Side-chain substitutions in a minibinder against Exiguobacterium peptide deformylase

The binder covered a surface of Exiguobacterium peptide deformylase made up of an acidic helical stretch, a glutamate-rich strand and loop, and a neighbouring hydrophobic patch. All structures and changes in binding described here were computed, and none was measured.

Target sequence: MLTMKDVIREGDDRLRLRSNEVPVPPTAEDLALLDEMETFLVNSQDPEISEKYELRGGVGIAAPQLGVNRRFFTVLLAEEEETFKLSIFNPRITSHSVEQTFLNGGEGCLSVDRVVKGNVPRHRRITLEGFDRDGNPIKLRLRGMRAIVCQHELDHLNGVLFYDRINPTNPLETYGEPI

Starting 69-residue binder: MAEHAELLQKSIEYNPFLKGIILQVEERYGIDLSRPEKFTPRQQKIVRLAVKRLVRFHPEVRKAYEAME

Folding the sequences together gives this model.
Amino acid sequence: MLTMKDVIREGDDRLRLRSNEVPVPPTAEDLALLDEMETFLVNSQDPEISEKYELRGGVGIAAPQLGVNRRFFTVLLAEEEETFKLSIFNPRITSHSVEQTFLNGGEGCLSVDRVVKGNVPRHRRITLEGFDRDGNPIKLRLRGMRAIVCQHELDHLNGVLFYDRINPTNPLETYGEPI
Amino acid sequence: MAEHAELLQKSIEYNPFLKGIILQVEERYGIDLSRPEKFTPRQQKIVRLAVKRLVRFHPEVRKAYEAME
């Protein structure tokens, strides 16, 4: 079972590496790690389990945050009408809106133990492509919160932390309408 | 208990990523945060734990929690 001791924190050079593309269909080892990552998100969002194992709540996690430089991530984002769940290998943004957005109040990360204030510019809409656990192609048009979360996780695969994108001379600069 | 329920509902305003976590708690445990008088003892425990977890990791939630004294 993954816990916070397995999560690589800022300052560790492994978070700054570009993760490698993986075979498709995924290997048994990559699928086993993905299963643990999916379970970690579920556990982190349960008040009882997260208290017992001292987990910080999260809606996304990428393999490099566990010290594994391979290109996959998973997202578990409950919304008012439905839950958005996505696990994707070799993800790429193949198109995006000119229109930008940002999360009001800033972003946070399981790998960053401090509060970093500032608005993170994101594309408001993206087309995300990659492969699922069975090796089938994924093509998704995402907007708003789903787009922000997937861009955050894709950045991890490229060695980018959310605060890298904050304007250092005007951290509260806005980018279109906030989410 | 009403104050704890209110804090969870307002936490969505502080950090929209918390909205998903809070909605999942409501769904999984059958909790209606608008009706705290109807919480079972089990649901009360879950709400207290959710507040504890959010206060620990989210400074804006912690500030609001401390202001409720």

Each design was compared with its parent, the best design up to that point. Substituted positions always belong to the binder.

Aspartate in place of Phe57 was predicted to reduce binding. In the parent, this helix 3 ring lay against target Arg56. The variant could not be placed reliably, suggesting that an opposite charge did not make up for aromatic packing.

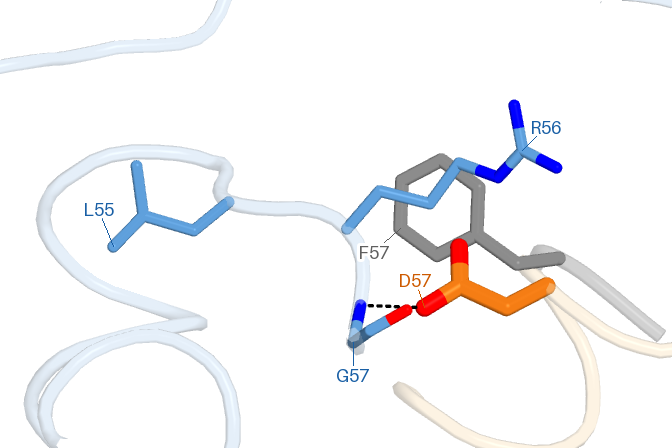
Aspartate (orange) in place of Phe57 (gray), with target Leu55, Arg56 and Gly57 in blue. Throughout, dashed lines are the polar contacts of just the one model drawn; the text goes by what most predictions agree on, which may be fewer bonds.

With methionine in place of both Leu23 and Arg42, predicted binding deteriorated sharply. Leu23 in helix 2 had touched target Glu79 and Glu80, while Arg42 in helix 3 had formed a salt bridge with target Glu48. No dependable complex emerged, perhaps partly because methionine cannot pair with a carboxylate.

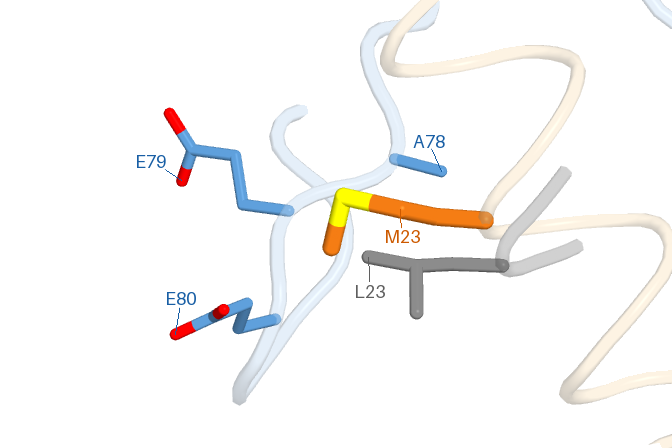
Methionine in place of Leu23, with target Ala78, Glu79 and Glu80.

Methionine in place of both Tyr29 and Arg56 seemed to hurt modelled binding badly. Tyr29 in helix 2 had hydrogen-bonded to and rested against target Asp46, whereas binder Arg56 in helix 3 only grazed target Glu54. The binder's position became uncertain, with the missing hydroxyl one possible cause.

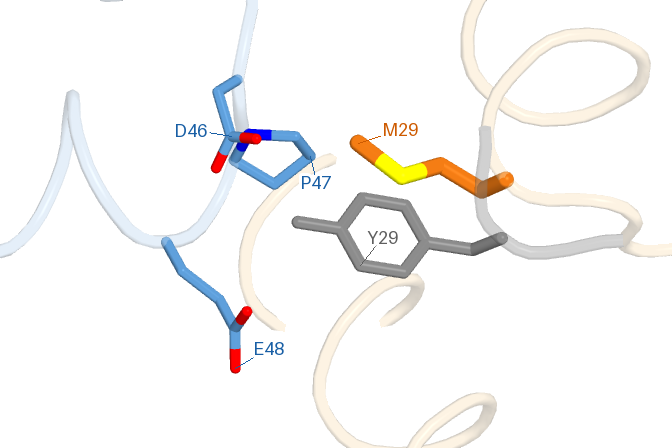
Methionine in place of Tyr29, with target Asp46, Pro47 and Glu48.

With phenylalanine in place of Gln24 and glutamine in place of Arg53, expected affinity rose greatly. Gln24 in helix 2 had hardly reached the target, but the ring packed against target Val42, Gln45 and Asp46. In helix 3, Gln53 kept the hydrogen bonds to the backbone of target Ser50 and Leu55 while giving up a salt bridge to Glu51. Added packing may have outweighed that loss, although neither substitution was tested alone. Both were carried forward.

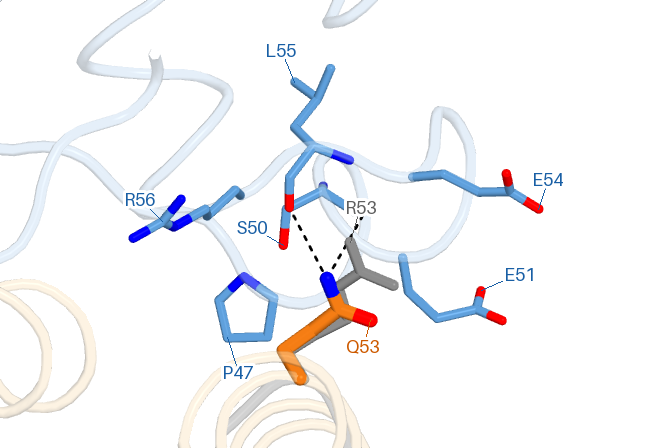
Glutamine in place of Arg53, with target residues including Ser50, Glu51 and Leu55.

Leucine in place of Phe24 together with lysine in place of Tyr29 was predicted to reduce binding greatly. Of the phenylalanine's partners, leucine retained only target Gln45. Lys29 paired with target Asp46 and Glu48, but binder Arg28 and Lys45 lost their salt bridges to those residues, so the new charge apparently displaced existing pairs.

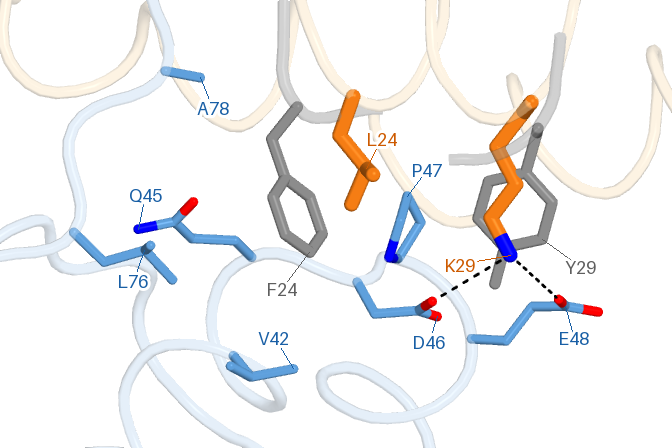
Leucine in place of Phe24 and lysine in place of Tyr29, with target residues including Gln45, Asp46 and Glu48.

For alanine in place of Arg42, computed binding deteriorated. The salt bridge to target Glu48 disappeared and alanine made no lasting contact, which pointed to the value of a long, basic side chain here.

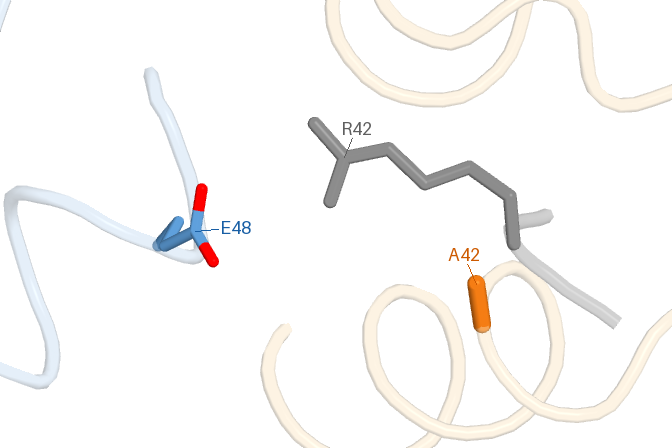
Alanine in place of Arg42, with target Glu48.

Leucine in place of Phe17, combined with glutamate in place of Tyr29, appeared to hurt predicted binding severely. Leu17 in helix 2 still touched target Val59 and added Leu103. Glu29 lost the tyrosine's hold on target Asp46 and may have been repelled by it, though the two effects were not separated.

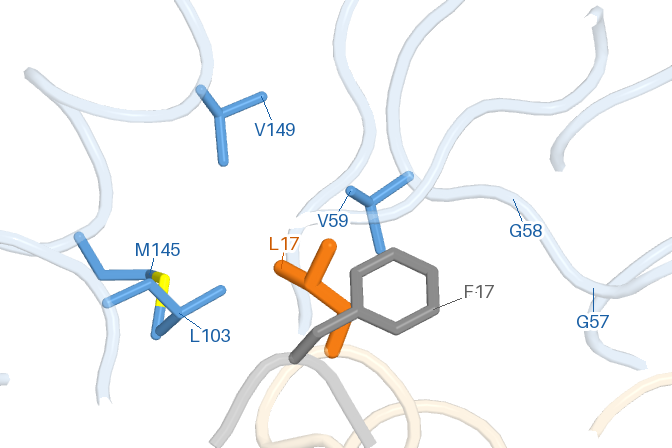
Leucine in place of Phe17, with target residues including Val59, Leu103 and Met145.

With arginine in place of Lys45, expected affinity held about steady. Either side chain bridged from helix 3 to target Glu48, so charge seemed to matter more than shape. The parent was retained.

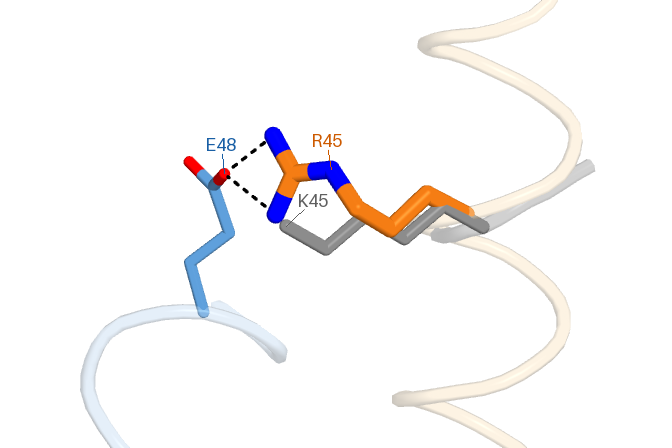
Arginine in place of Lys45, with target Glu48.

Tyrosine in place of Lys19 was predicted to weaken binding greatly. This helix 2 position traded a salt bridge to target Glu80 for packing along Ala78, Glu79 and Glu80. Binder Leu23 lost contact with those glutamates and binder Ile21 with target Gly57, suggesting that the bulky ring disturbed its neighbours' fit.

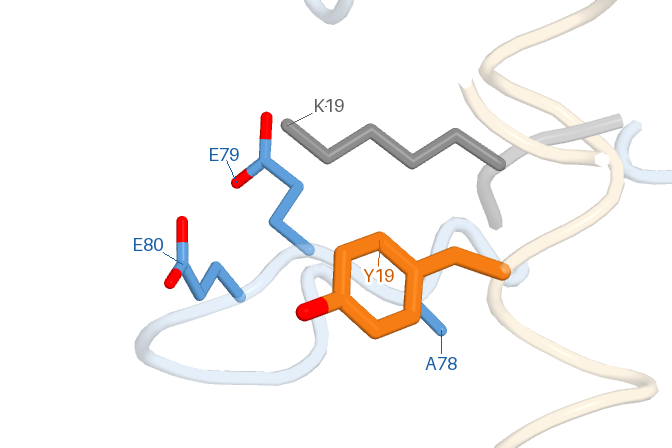
Tyrosine in place of Lys19, with target Ala78, Glu79 and Glu80.

For asparagine in place of Tyr29 with histidine in place of Arg56, modelled binding deteriorated steeply, and no reliable arrangement was found. Asparagine may have been too short to reproduce the tyrosine's bond to target Asp46. Binder Arg56 had only brushed target Glu54, but a contribution from its replacement could not be excluded.

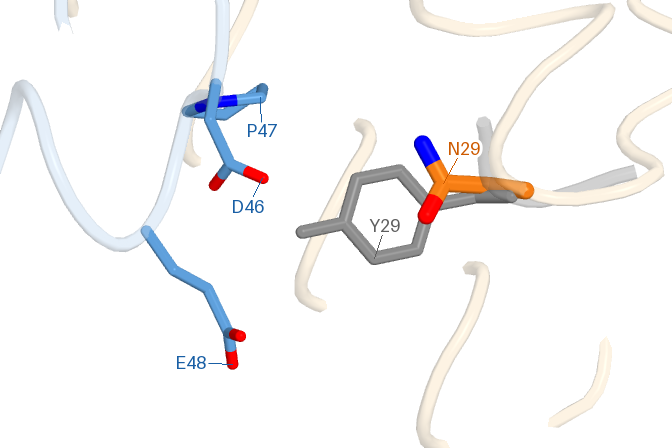
Asparagine in place of Tyr29, overlaid on the parent's pose, with target Asp46, Pro47 and Glu48.

Asparagine in place of Arg28 plus lysine in place of Tyr29 seemed to do great harm to computed binding. Position 28 in helix 2 lost its packing and salt bridge with target Asp46. Lys29 again paired with target Asp46 and Glu48 while binder Lys45 let go of Glu48, apparently a poor exchange.

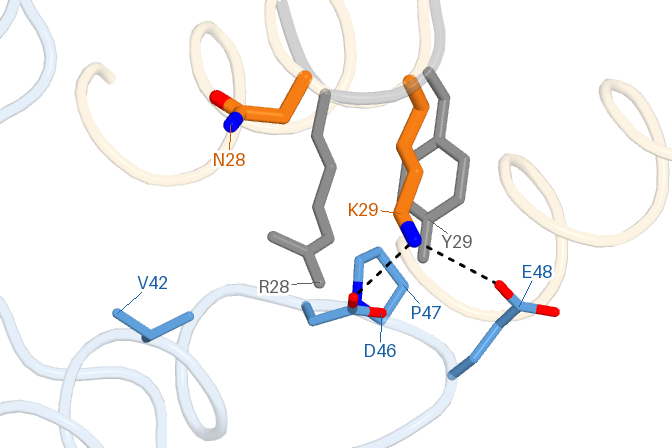
Asparagine in place of Arg28 and lysine in place of Tyr29, with target Val42, Asp46, Pro47 and Glu48.

With isoleucine in place of Arg28 and asparagine in place of Ala50, predicted affinity fell sharply, and the binding geometry was unresolved. Isoleucine could not supply the salt bridge to target Asp46, and asparagine may have crowded target Pro47, where the small helix 3 alanine had sat.

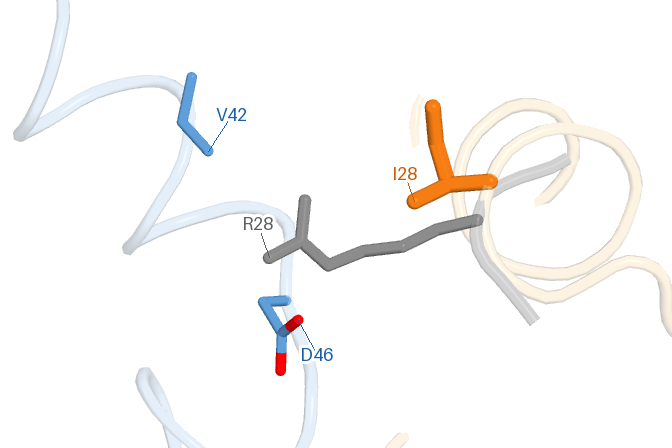
Isoleucine in place of Arg28, overlaid on the parent's pose, with target Val42 and Asp46.

Leucine in place of both Phe24 and Phe57 was predicted to reduce binding severely. The first ring had covered target Val42, Gln45 and Asp46, and the second target Leu55 and Arg56. No trustworthy complex was obtained, consistent with a need for broad, flat side chains at one or both sites.

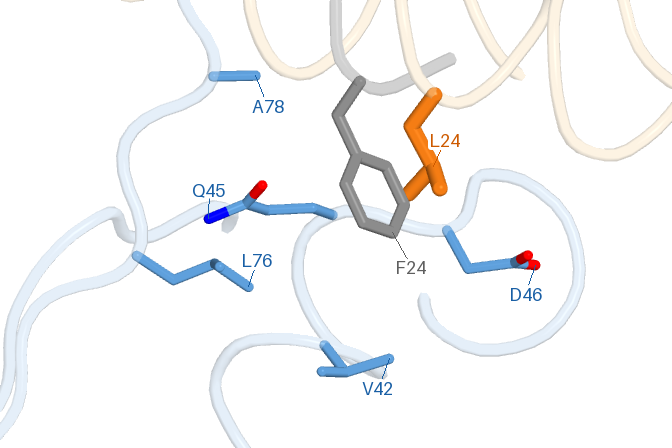
Leucine in place of Phe24, with target residues including Val42, Gln45 and Asp46.

For glutamate in place of Leu23 with glutamine in place of Glu69, modelled binding improved. Position 23 still lay against target Ala78, Glu79 and Glu80, and terminal position 69 made no stable contact in either form. Binder Pro16 gained target Gly105, binder Phe17 exchanged target Val59 for Leu103 and Glu107, and binder Lys19 lost target Glu80. These contacts did not readily explain a gain with an acid placed beside acids. This design became the parent.

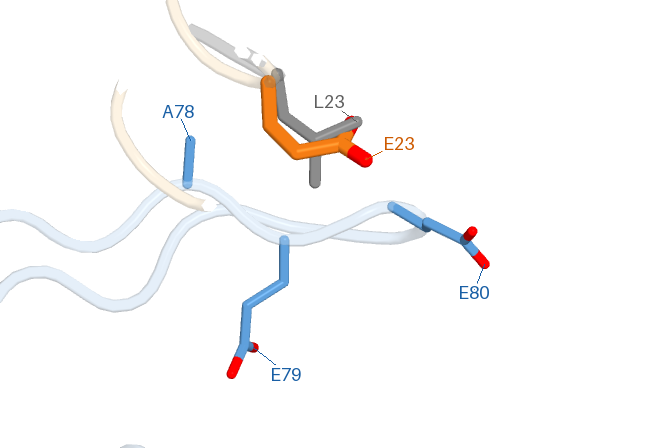
Glutamate in place of Leu23, with target Ala78, Glu79 and Glu80.

Tyrosine in place of Pro59 appeared to hurt predicted binding greatly. The helix 4 proline had rested on target Val115, and the variant could not be positioned with confidence. Proline's compactness or its constraint on the backbone may have been needed.

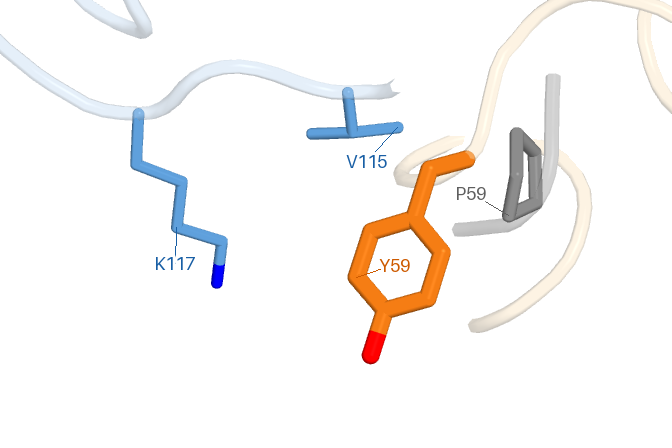
Tyrosine in place of Pro59, with target Val115 and Lys117.

With tryptophan in place of Phe24 and leucine in place of Ala50, expected affinity dropped steeply, leaving no well-defined complex. Both enlarged side chains that already met the target, around Gln45 and at Pro47 respectively, so either could have overfilled its site.

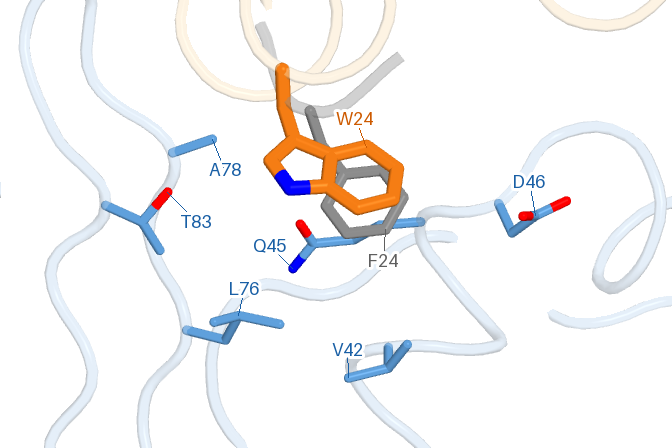
Tryptophan in place of Phe24, with target residues including Val42, Gln45, Asp46 and Leu76.

Lysine in place of Glu27 was predicted to enhance binding. This helix 2 position exchanged a hydrogen bond to target Thr83 for bonds to the backbone of Glu79 and Glu80, and also leaned on Glu80. An amine plausibly suited the backbone carbonyls and nearby acids better than a carboxylate had. The substitution was kept.

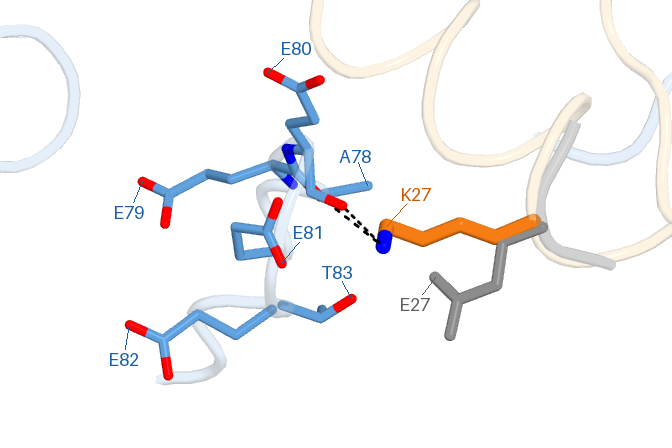
Lysine in place of Glu27, with target Ala78 through Thr83.

That design was the best overall, with a confidently modelled interface and far better predicted binding than the start. It carried Glu23, Phe24, Lys27, Gln53 and Gln69.

Final binder sequence: MAEHAELLQKSIEYNPFLKGIIEFVEKRYGIDLSRPEKFTPRQQKIVRLAVKQLVRFHPEVRKAYEAMQ

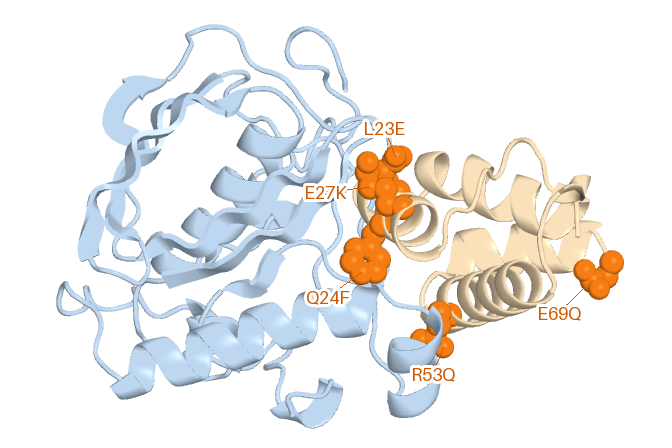
The final complex, with the target pale blue, the binder pale orange and side chains that differ from the start as orange spheres.

Overall, the predictions favored well-placed basic residues facing the target's acidic regions: binder Lys27 at Glu79 and Glu80, binder Arg28 at Asp46, and binder Arg42 plus lysine or arginine at position 45 at Glu48. The best design also used binder Tyr29 to hydrogen-bond target Asp46 and binder Gln53 to engage the target backbone. Every design lacking Tyr29 fared far worse, although each carried a second substitution.

For packing, the predictions favored phenylalanine at binder positions 24 and 57, with Phe17 retained at the hydrophobic patch and compact Ala50 and Pro59 against target Pro47 and Val115. They argued against tyrosine at binder positions 19 and 59 and, on the evidence of paired substitutions only, against resizing Phe24, enlarging Ala50 or putting a charge at position 29.